# Substitutions in a nanobody designed against HlyU

The target is the transcriptional activator HlyU: MSFLKRLFGGGSSEAPAAKTTASDPVDYKGFSIQATPFQEGGQYQTCGVIRKEIGGETKEYRFIRADRFTSVDDATDITLRKAKQLVDEQGERLFQ

The starting nanobody, numbered sequentially rather than by an antibody scheme: EVQLVESGGGLVQPGGSLTLSCAASGSSISGLFLAWYRQAPGKKRELVAGIDVLGIPDYMDSVKGRFTISRDNAKNSVYLQMNSLRAEDTAVYYCAAIEIGPSYLIAYWGQGTLVTVSS

This is the structural model for those sequences.
């Protein structure tokens, strides 16, 4: 169940939804990273997920970054770069 | 369901500062990505600053070093400190709380607060 809606100045509590499109996962330093950009207003927002198996469980960290692009390929590439940076800087702390 | 109310907008001279506040009610923001968006006249709404569940912020290039986003989960609130304001920062600023799901995003929006930067 999903739908896309832009809410402008609304007083009602309706929450808009956007559908994401997933890239193929990429392995990086034992983490699985995947871009999931979403389109809003004709541009793609950088958005992704970082996963790792820890203690028999798959842990996830999901993120949005401010960069946006008209091309889904550019949004994907930058999302993966940002994900690698997050892994490098935070490691398993992403799952706390 | 989350209800969001922004405050702190107003008229300020170039180079000035403002602090925007966003108070949430109905549900906790602790598991949500929080953001400030803005919309200037004739432009599309854009993400200005975001802060994730771990407190890691990110900013659009034009505001880096001038704006600071923060969250206070205990007060169910998010803030935007805006320094060194410029005329191009004039916009309606919207607080957003976003649930990032496996194949969808659900966003809750405030009604906006106007920031005018004018000499």
């Amino acid at each position: 169940m999903s739908f896309l809606k832009r809410l402008f100045g609304g007083g009602s509590s309706e929450a808009p939804a956007a559908k994401t499109t997933a890239s193929d996962p990429v392995d990086y330093k034992g983490f699985s990273i995947q871009a999931t950009p979403f389109q809003e207003g004709g541009q793609y927002q950088t958005c992704g997920v970082i996963r790792k198996e820890i203690g028999g469980e798959t842990k996830e960290y999901r993120f949005i970054r401010a960069d946006r692009f008209t091309s889904v390929d550019d949004a994907t590439d930058i999302t993966l770069r940002k994900a690698k940076q997050l892994v490098d800087e935070q490691g398993e702390r992403l799952f706390q | 369901e989350v209800q969001l109310v922004e405050s702190g907008g107003g008229l300020v001279q170039p180079g000035g500062s403002l602090t925007l506040s966003c108070a949430a009610s109905g549900s906790s923001i602790s598991g949500l990505f929080l953001a400030w968006y803005r919309q200037a006249p004739g432009k599309k709404r854009e993400l200005v600053a975001g802060i994730d569940v771990l407190g890691i912020p990110d900013y659009m290039d034009s505001v880096k070093g001038r704006f600071t986003i923060s969250r206070d989960n205990a007060k169910n609130s998010v803030y935007l400190q805006m320094n060194s304001l410029r005329a191009e920062d004039t916009a309606v600023y919207y607080c957003a709380a976003i649930e990032i799901g496996p194949s969808y995003l659900i966003a809750y929006w405030g009604q906006g607060t106007l920031v005018t930067v004018s000499s």

All structures and binding outcomes described here come from computed predictions, not measurements.

## 1. Tyrosine 104 to leucine

Per the model, changing tyrosine 104 to leucine in CDR3 probably does not alter affinity. The tyrosine only grazes target Ala18, Lys19 and Thr20, whereas leucine rests against target Ala17. This small hydrophobic contact brings no evident gain, and the starting design remains the template, the best design so far.

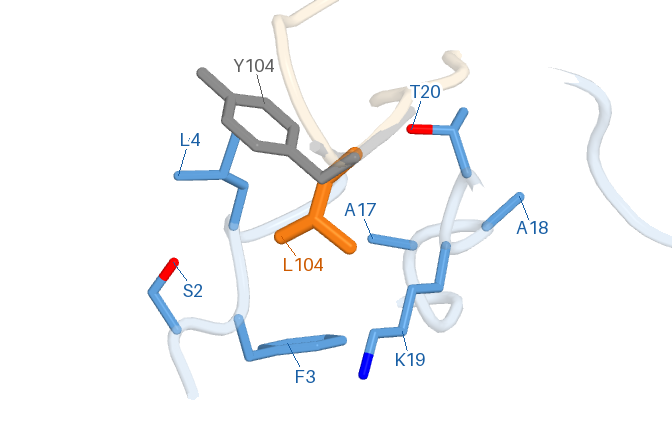
Tyrosine 104 to leucine, with the old side chain in gray, the new one in orange and target residues, including Ala17 to Thr20, in blue. Dashes in these pictures mark polar contacts in a single prediction; the description keeps to bonds found in a majority of the models.

## 2. Aspartate 58 to tyrosine, proline 102 to alanine

Under the substitutions aspartate 58 to tyrosine and proline 102 to alanine, predicted affinity moves sharply downward. In the template, Asp58 of CDR2 lies against target Arg65 and hydrogen-bonds to the backbone of target Ala66, while Pro102 of CDR3 makes little contact. The variant cannot be placed confidently on the target. Losing the aspartate is a plausible cause, but the two effects are not separated.

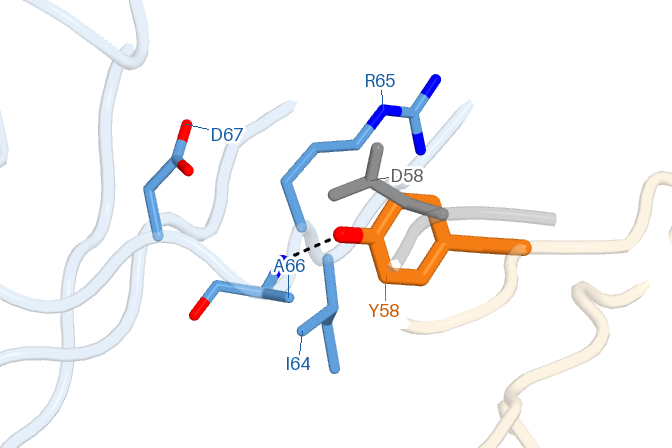
Aspartate 58 to tyrosine, beside target Ile64, Arg65, Ala66 and Asp67.

## 3. Aspartate 58 to serine

Modelled binding deteriorates greatly after aspartate 58 is changed to serine. Again no reliable pose emerges, this time from a single substitution. Serine may be too short to reach the backbone of target Ala66, and it offers no negative charge beside target Arg65.

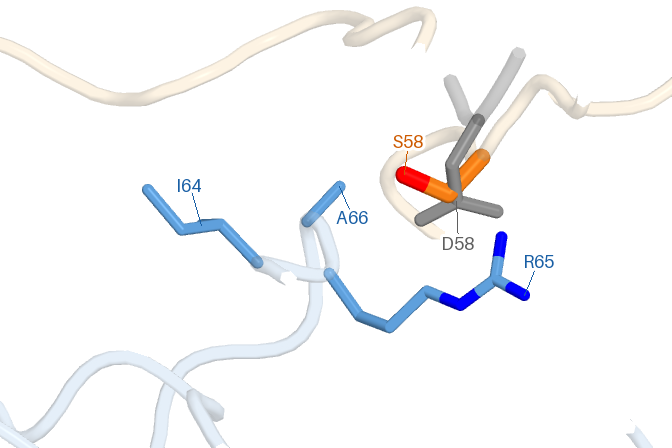
Aspartate 58 to serine, with target Ile64, Arg65 and Ala66.

## 4. Phenylalanine 33 to aspartate, leucine 54 to glycine

For phenylalanine 33 to aspartate with leucine 54 to glycine, predicted binding is far lower. In the template, Phe33 of CDR1 covers target Ile64, and Leu54 of CDR2 meets target Tyr61 and Leu94. The variant has no dependable pose, probably because it trades two hydrophobic contacts for a charge and a gap.

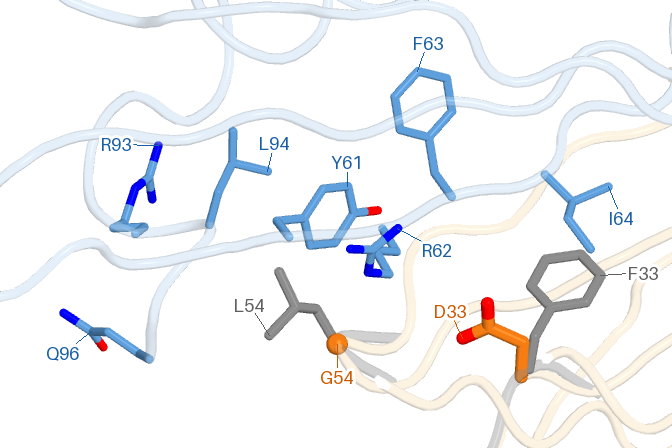
Phenylalanine 33 to aspartate and leucine 54 to glycine, laid onto the template's pose near target Tyr61, Ile64 and Leu94.

## 5. Proline 102 to tyrosine

Per the model, changing proline 102 to tyrosine probably lowers affinity. The tyrosine packs against target Arg62, which proline only brushes. However, binder Ser103 loses its backbone hydrogen bond with target Thr20, and binder Leu105 its packing against target Ala18. Proline's rigidity may hold CDR3 in the shape these contacts need.

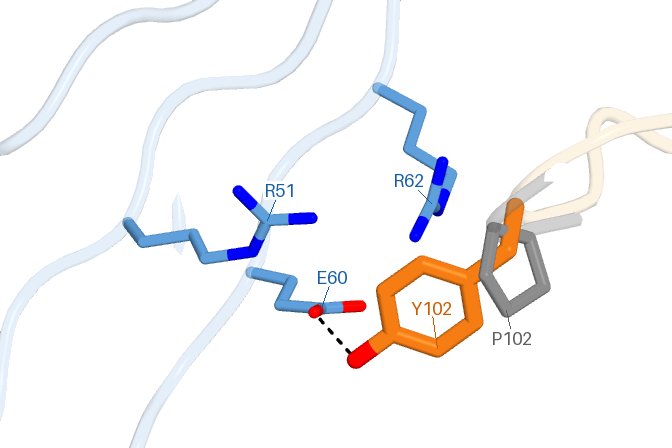
Proline 102 to tyrosine, with target Arg51, Glu60 and Arg62.

## 6. Aspartate 52 to threonine, isoleucine 100 to leucine

With aspartate 52 changed to threonine and isoleucine 100 to leucine, computed affinity moves steeply downward. Template Asp52 hydrogen-bonds to target Tyr61, and template Ile100 lies across target Arg62, Phe63 and Ile64. The variant's placement is uncertain. Threonine removes a charge and leucine moves a branch point, so either could spoil a close fit along this target strand.

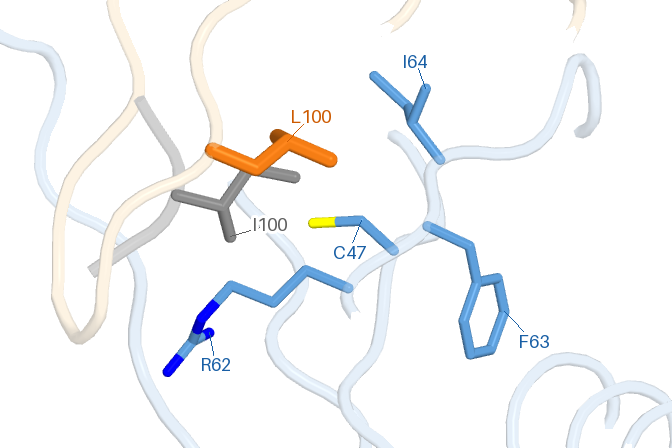
Isoleucine 100 to leucine, with target Cys47, Arg62, Phe63 and Ile64.

## 7. Alanine 107 to phenylalanine

Predicted binding improves after alanine 107 in CDR3 is changed to phenylalanine. Alanine scarcely reaches target Ala15 and Pro16, whereas the ring extends to target Phe38. Binder Glu46 also gains packing against target Arg68, although binder Leu105 loses its packing against target Ala18. The new aromatic pairing likely explains the gain, and this variant becomes the template.

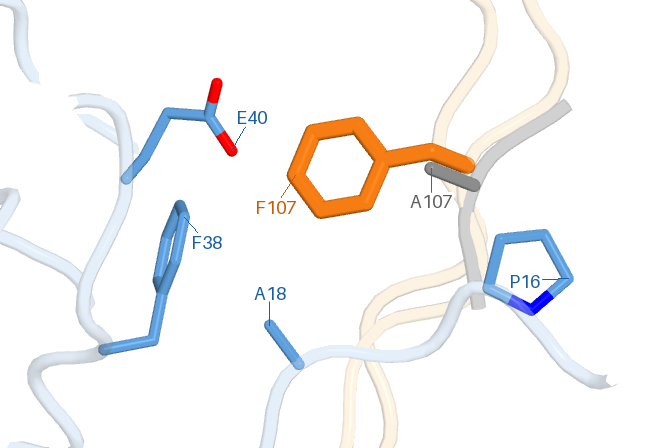
Alanine 107 to phenylalanine, with target Pro16, Ala18, Phe38 and Glu40.

## 8. Tyrosine 104 to asparagine, leucine 105 to tyrosine

For tyrosine 104 to asparagine with leucine 105 to tyrosine, modelled binding is lower. Binder position 104 exchanges a contact with target Phe3 for one with Ala17. Tyr105 keeps the leucine's contacts, adding target Cys47 and a hydrogen bond to target Thr36. Yet the pose shifts, parting the binder's framework Lys44 from target Gly41 and breaking the salt bridge between binder Glu46 and target Arg68.

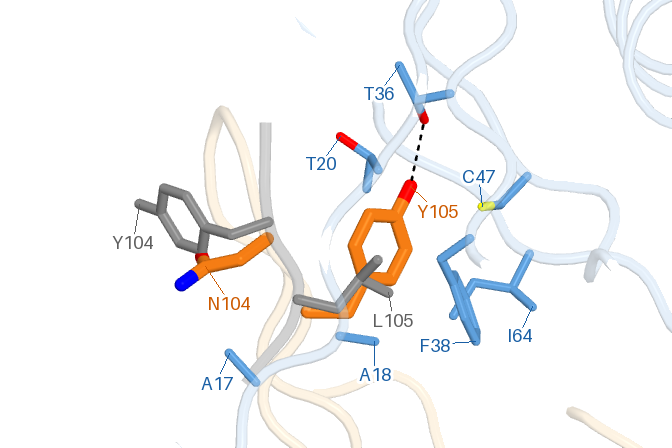
Tyrosine 104 to asparagine and leucine 105 to tyrosine, near target Ala17, Thr36, Phe38 and Cys47.

## 9. Leucine 105 to tyrosine

Per the model, changing only leucine 105 to tyrosine probably lowers affinity. The same new contacts, shifted pose and framework losses appear, so this substitution suffices to produce them. The larger ring seems to fit only by displacing the nanobody, which costs more than the added hydrogen bond returns.

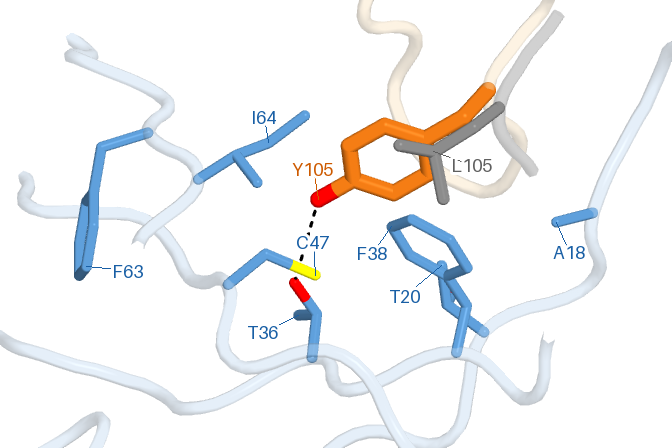
Leucine 105 to tyrosine, near target Thr36, Phe38, Cys47 and Ile64.

## 10. Proline 102 to glutamate, leucine 105 to methionine

Under the substitutions proline 102 to glutamate and leucine 105 to methionine, predicted affinity moves far downward. Glu102 brings a negative charge close to target Glu60. Met105 still meets target Phe38 and Ile64 but lacks the backbone hydrogen bond with target Ala18, and binder Ile100 loses target Phe63. Repulsion and weakened backbone pairing may both contribute.

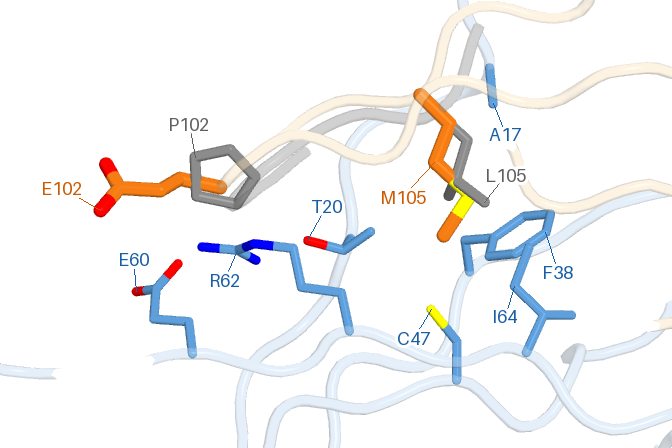
Proline 102 to glutamate and leucine 105 to methionine, near target Phe38, Glu60, Arg62 and Ile64.

## 11. Leucine 54 to isoleucine, tyrosine 104 to leucine

Computed binding improves after leucine 54 is changed to isoleucine and tyrosine 104 to leucine. Ile54 retains the contacts with target Tyr61 and Leu94, while Leu104 leaves target Phe3 for Ala17 and Lys19. The steady result of variant 1 hints that isoleucine fits better, but that template was different, so the credit remains unassigned. Both substitutions enter the template.

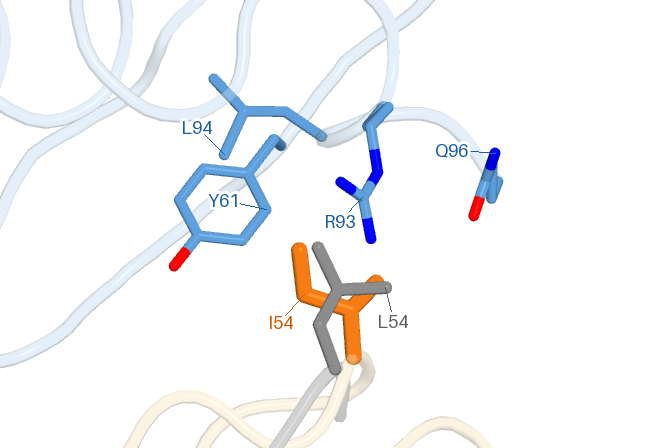
Leucine 54 to isoleucine, with target Tyr61, Arg93, Leu94 and Gln96.

## 12. Glycine 31 to threonine, leucine 105 to asparagine

For glycine 31 to threonine with leucine 105 to asparagine, predicted binding is higher. Position 31 in CDR1 has no consistent target contact before or after. Asn105 keeps the backbone bond with target Ala18 and the packing against Phe38 but gives up target Thr20, Cys47 and Ile64, while binder Pro102 settles against target Arg62. These contacts do not readily explain the gain. Both substitutions are carried into the template.

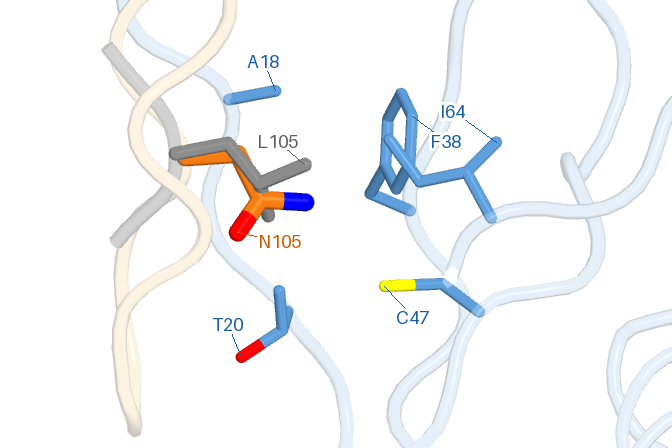
Leucine 105 to asparagine, near target Ala18, Thr20, Phe38 and Ile64.

## 13. Tyrosine 108 to tryptophan

Per the model, changing tyrosine 108 to tryptophan probably leaves affinity unaltered. Either ring rests on target Ala15, and the larger one finds no additional partner. The template keeps tyrosine.

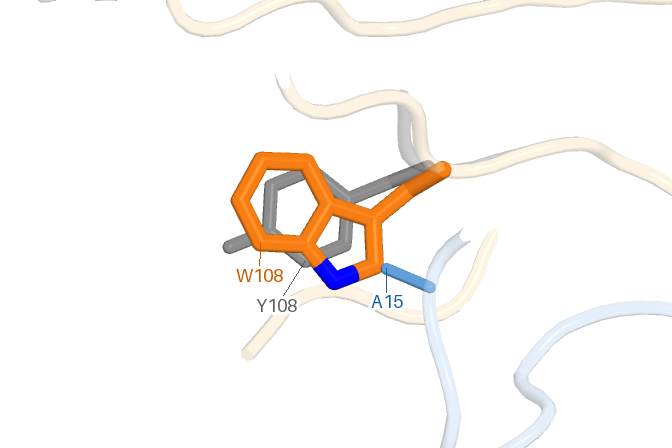
Tyrosine 108 to tryptophan, beside target Ala15.

## 14. Isoleucine 100 to arginine, leucine 104 to serine

With isoleucine 100 changed to arginine and leucine 104 to serine, modelled affinity moves strongly downward. Arg100 hydrogen-bonds to target Thr36 and the backbones of Gly48 and Phe63, but puts a positive charge near target Arg62. Ser104 only skims target Ala17 and Lys19, and binder Pro102 loses its hold on target Thr20 and Arg62. Repulsion and lost hydrophobic packing presumably outweigh the new bonds.

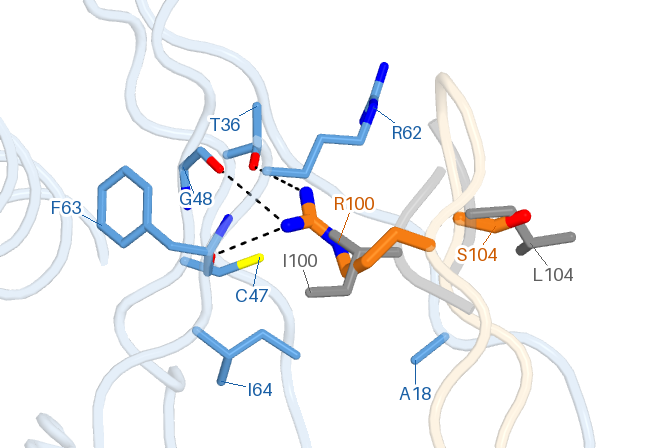
Isoleucine 100 to arginine and leucine 104 to serine, near target Ala18, Thr36, Gly48, Arg62 and Phe63.

## 15. Serine 103 to lysine

Predicted binding remains comparable after serine 103 is changed to lysine. Both residues bond to target Thr20 through their backbone, which may be why the side chain matters little. Binder Leu104 loses target Ala17 at no evident cost, and the template keeps serine.

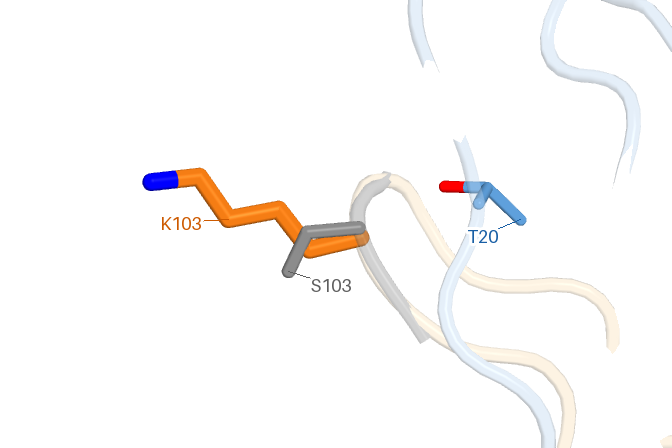
Serine 103 to lysine, beside target Thr20.

## 16. Aspartate 58 to glutamine, asparagine 105 to leucine

For aspartate 58 to glutamine with asparagine 105 to leucine, computed binding is much lower. Gln58 preserves the contacts with target Arg65 and Ala66 and removes a like charge near target Asp67, while Leu105 regains target Thr20 and Ile64. The contacts therefore do not explain the drop. Variant 3 suggests that the aspartate itself matters, although neither substitution is isolated here.

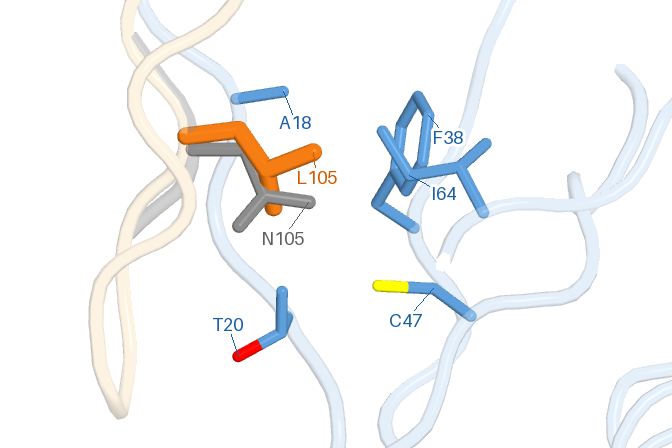
Asparagine 105 to leucine, near target Ala18, Thr20, Phe38 and Ile64.

## Final design and target preferences

The best design is variant 12, which carries Thr31, Ile54, Leu104, Asn105 and Phe107 and is predicted to bind far better than the starting nanobody: EVQLVESGGGLVQPGGSLTLSCAASGSSISTLFLAWYRQAPGKKRELVAGIDVIGIPDYMDSVKGRFTISRDNAKNSVYLQMNSLRAEDTAVYYCAAIEIGPSLNIFYWGQGTLVTVSS

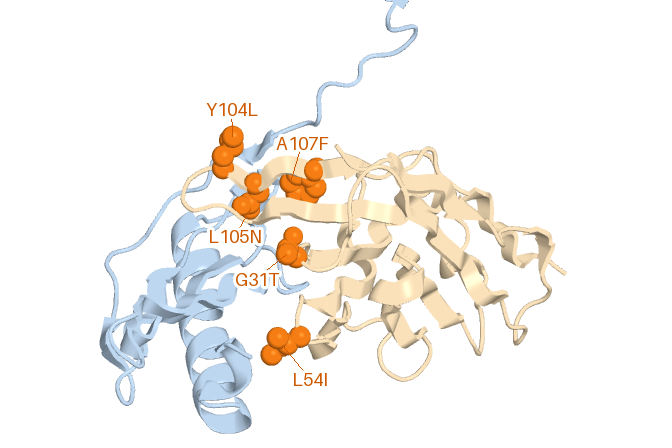
The final complex, with the target in pale blue, the binder in pale orange and side chains that differ from the start as orange spheres.

The predictions favor a hydrophobic cover over the target strand from Tyr61 to Ile64, supplied by binder Phe33, Ile54, Ile98 and Ile100, and an aromatic ring at binder position 107 against target Phe38. Polar contacts flank this core, with binder Asp52 at target Tyr61 and binder Asp58 at target Arg65 and Ala66. The binder's framework Arg45 and Glu46 form salt bridges with target Glu40 and Arg68, respectively.

In CDR3, the predictions favor backbone pairing of positions 103, 105 and 107 with target Thr20, Ala18 and Pro16, with proline at 102 and a modest side chain such as asparagine at 105. Binder positions 103, 104 and 108 tolerate some change. The predictions disfavor replacing Asp58 or Pro102, a bulky ring at 105 and, on the evidence of paired substitutions, stripping the hydrophobic cover or placing like charges beside target Glu60 and Arg62.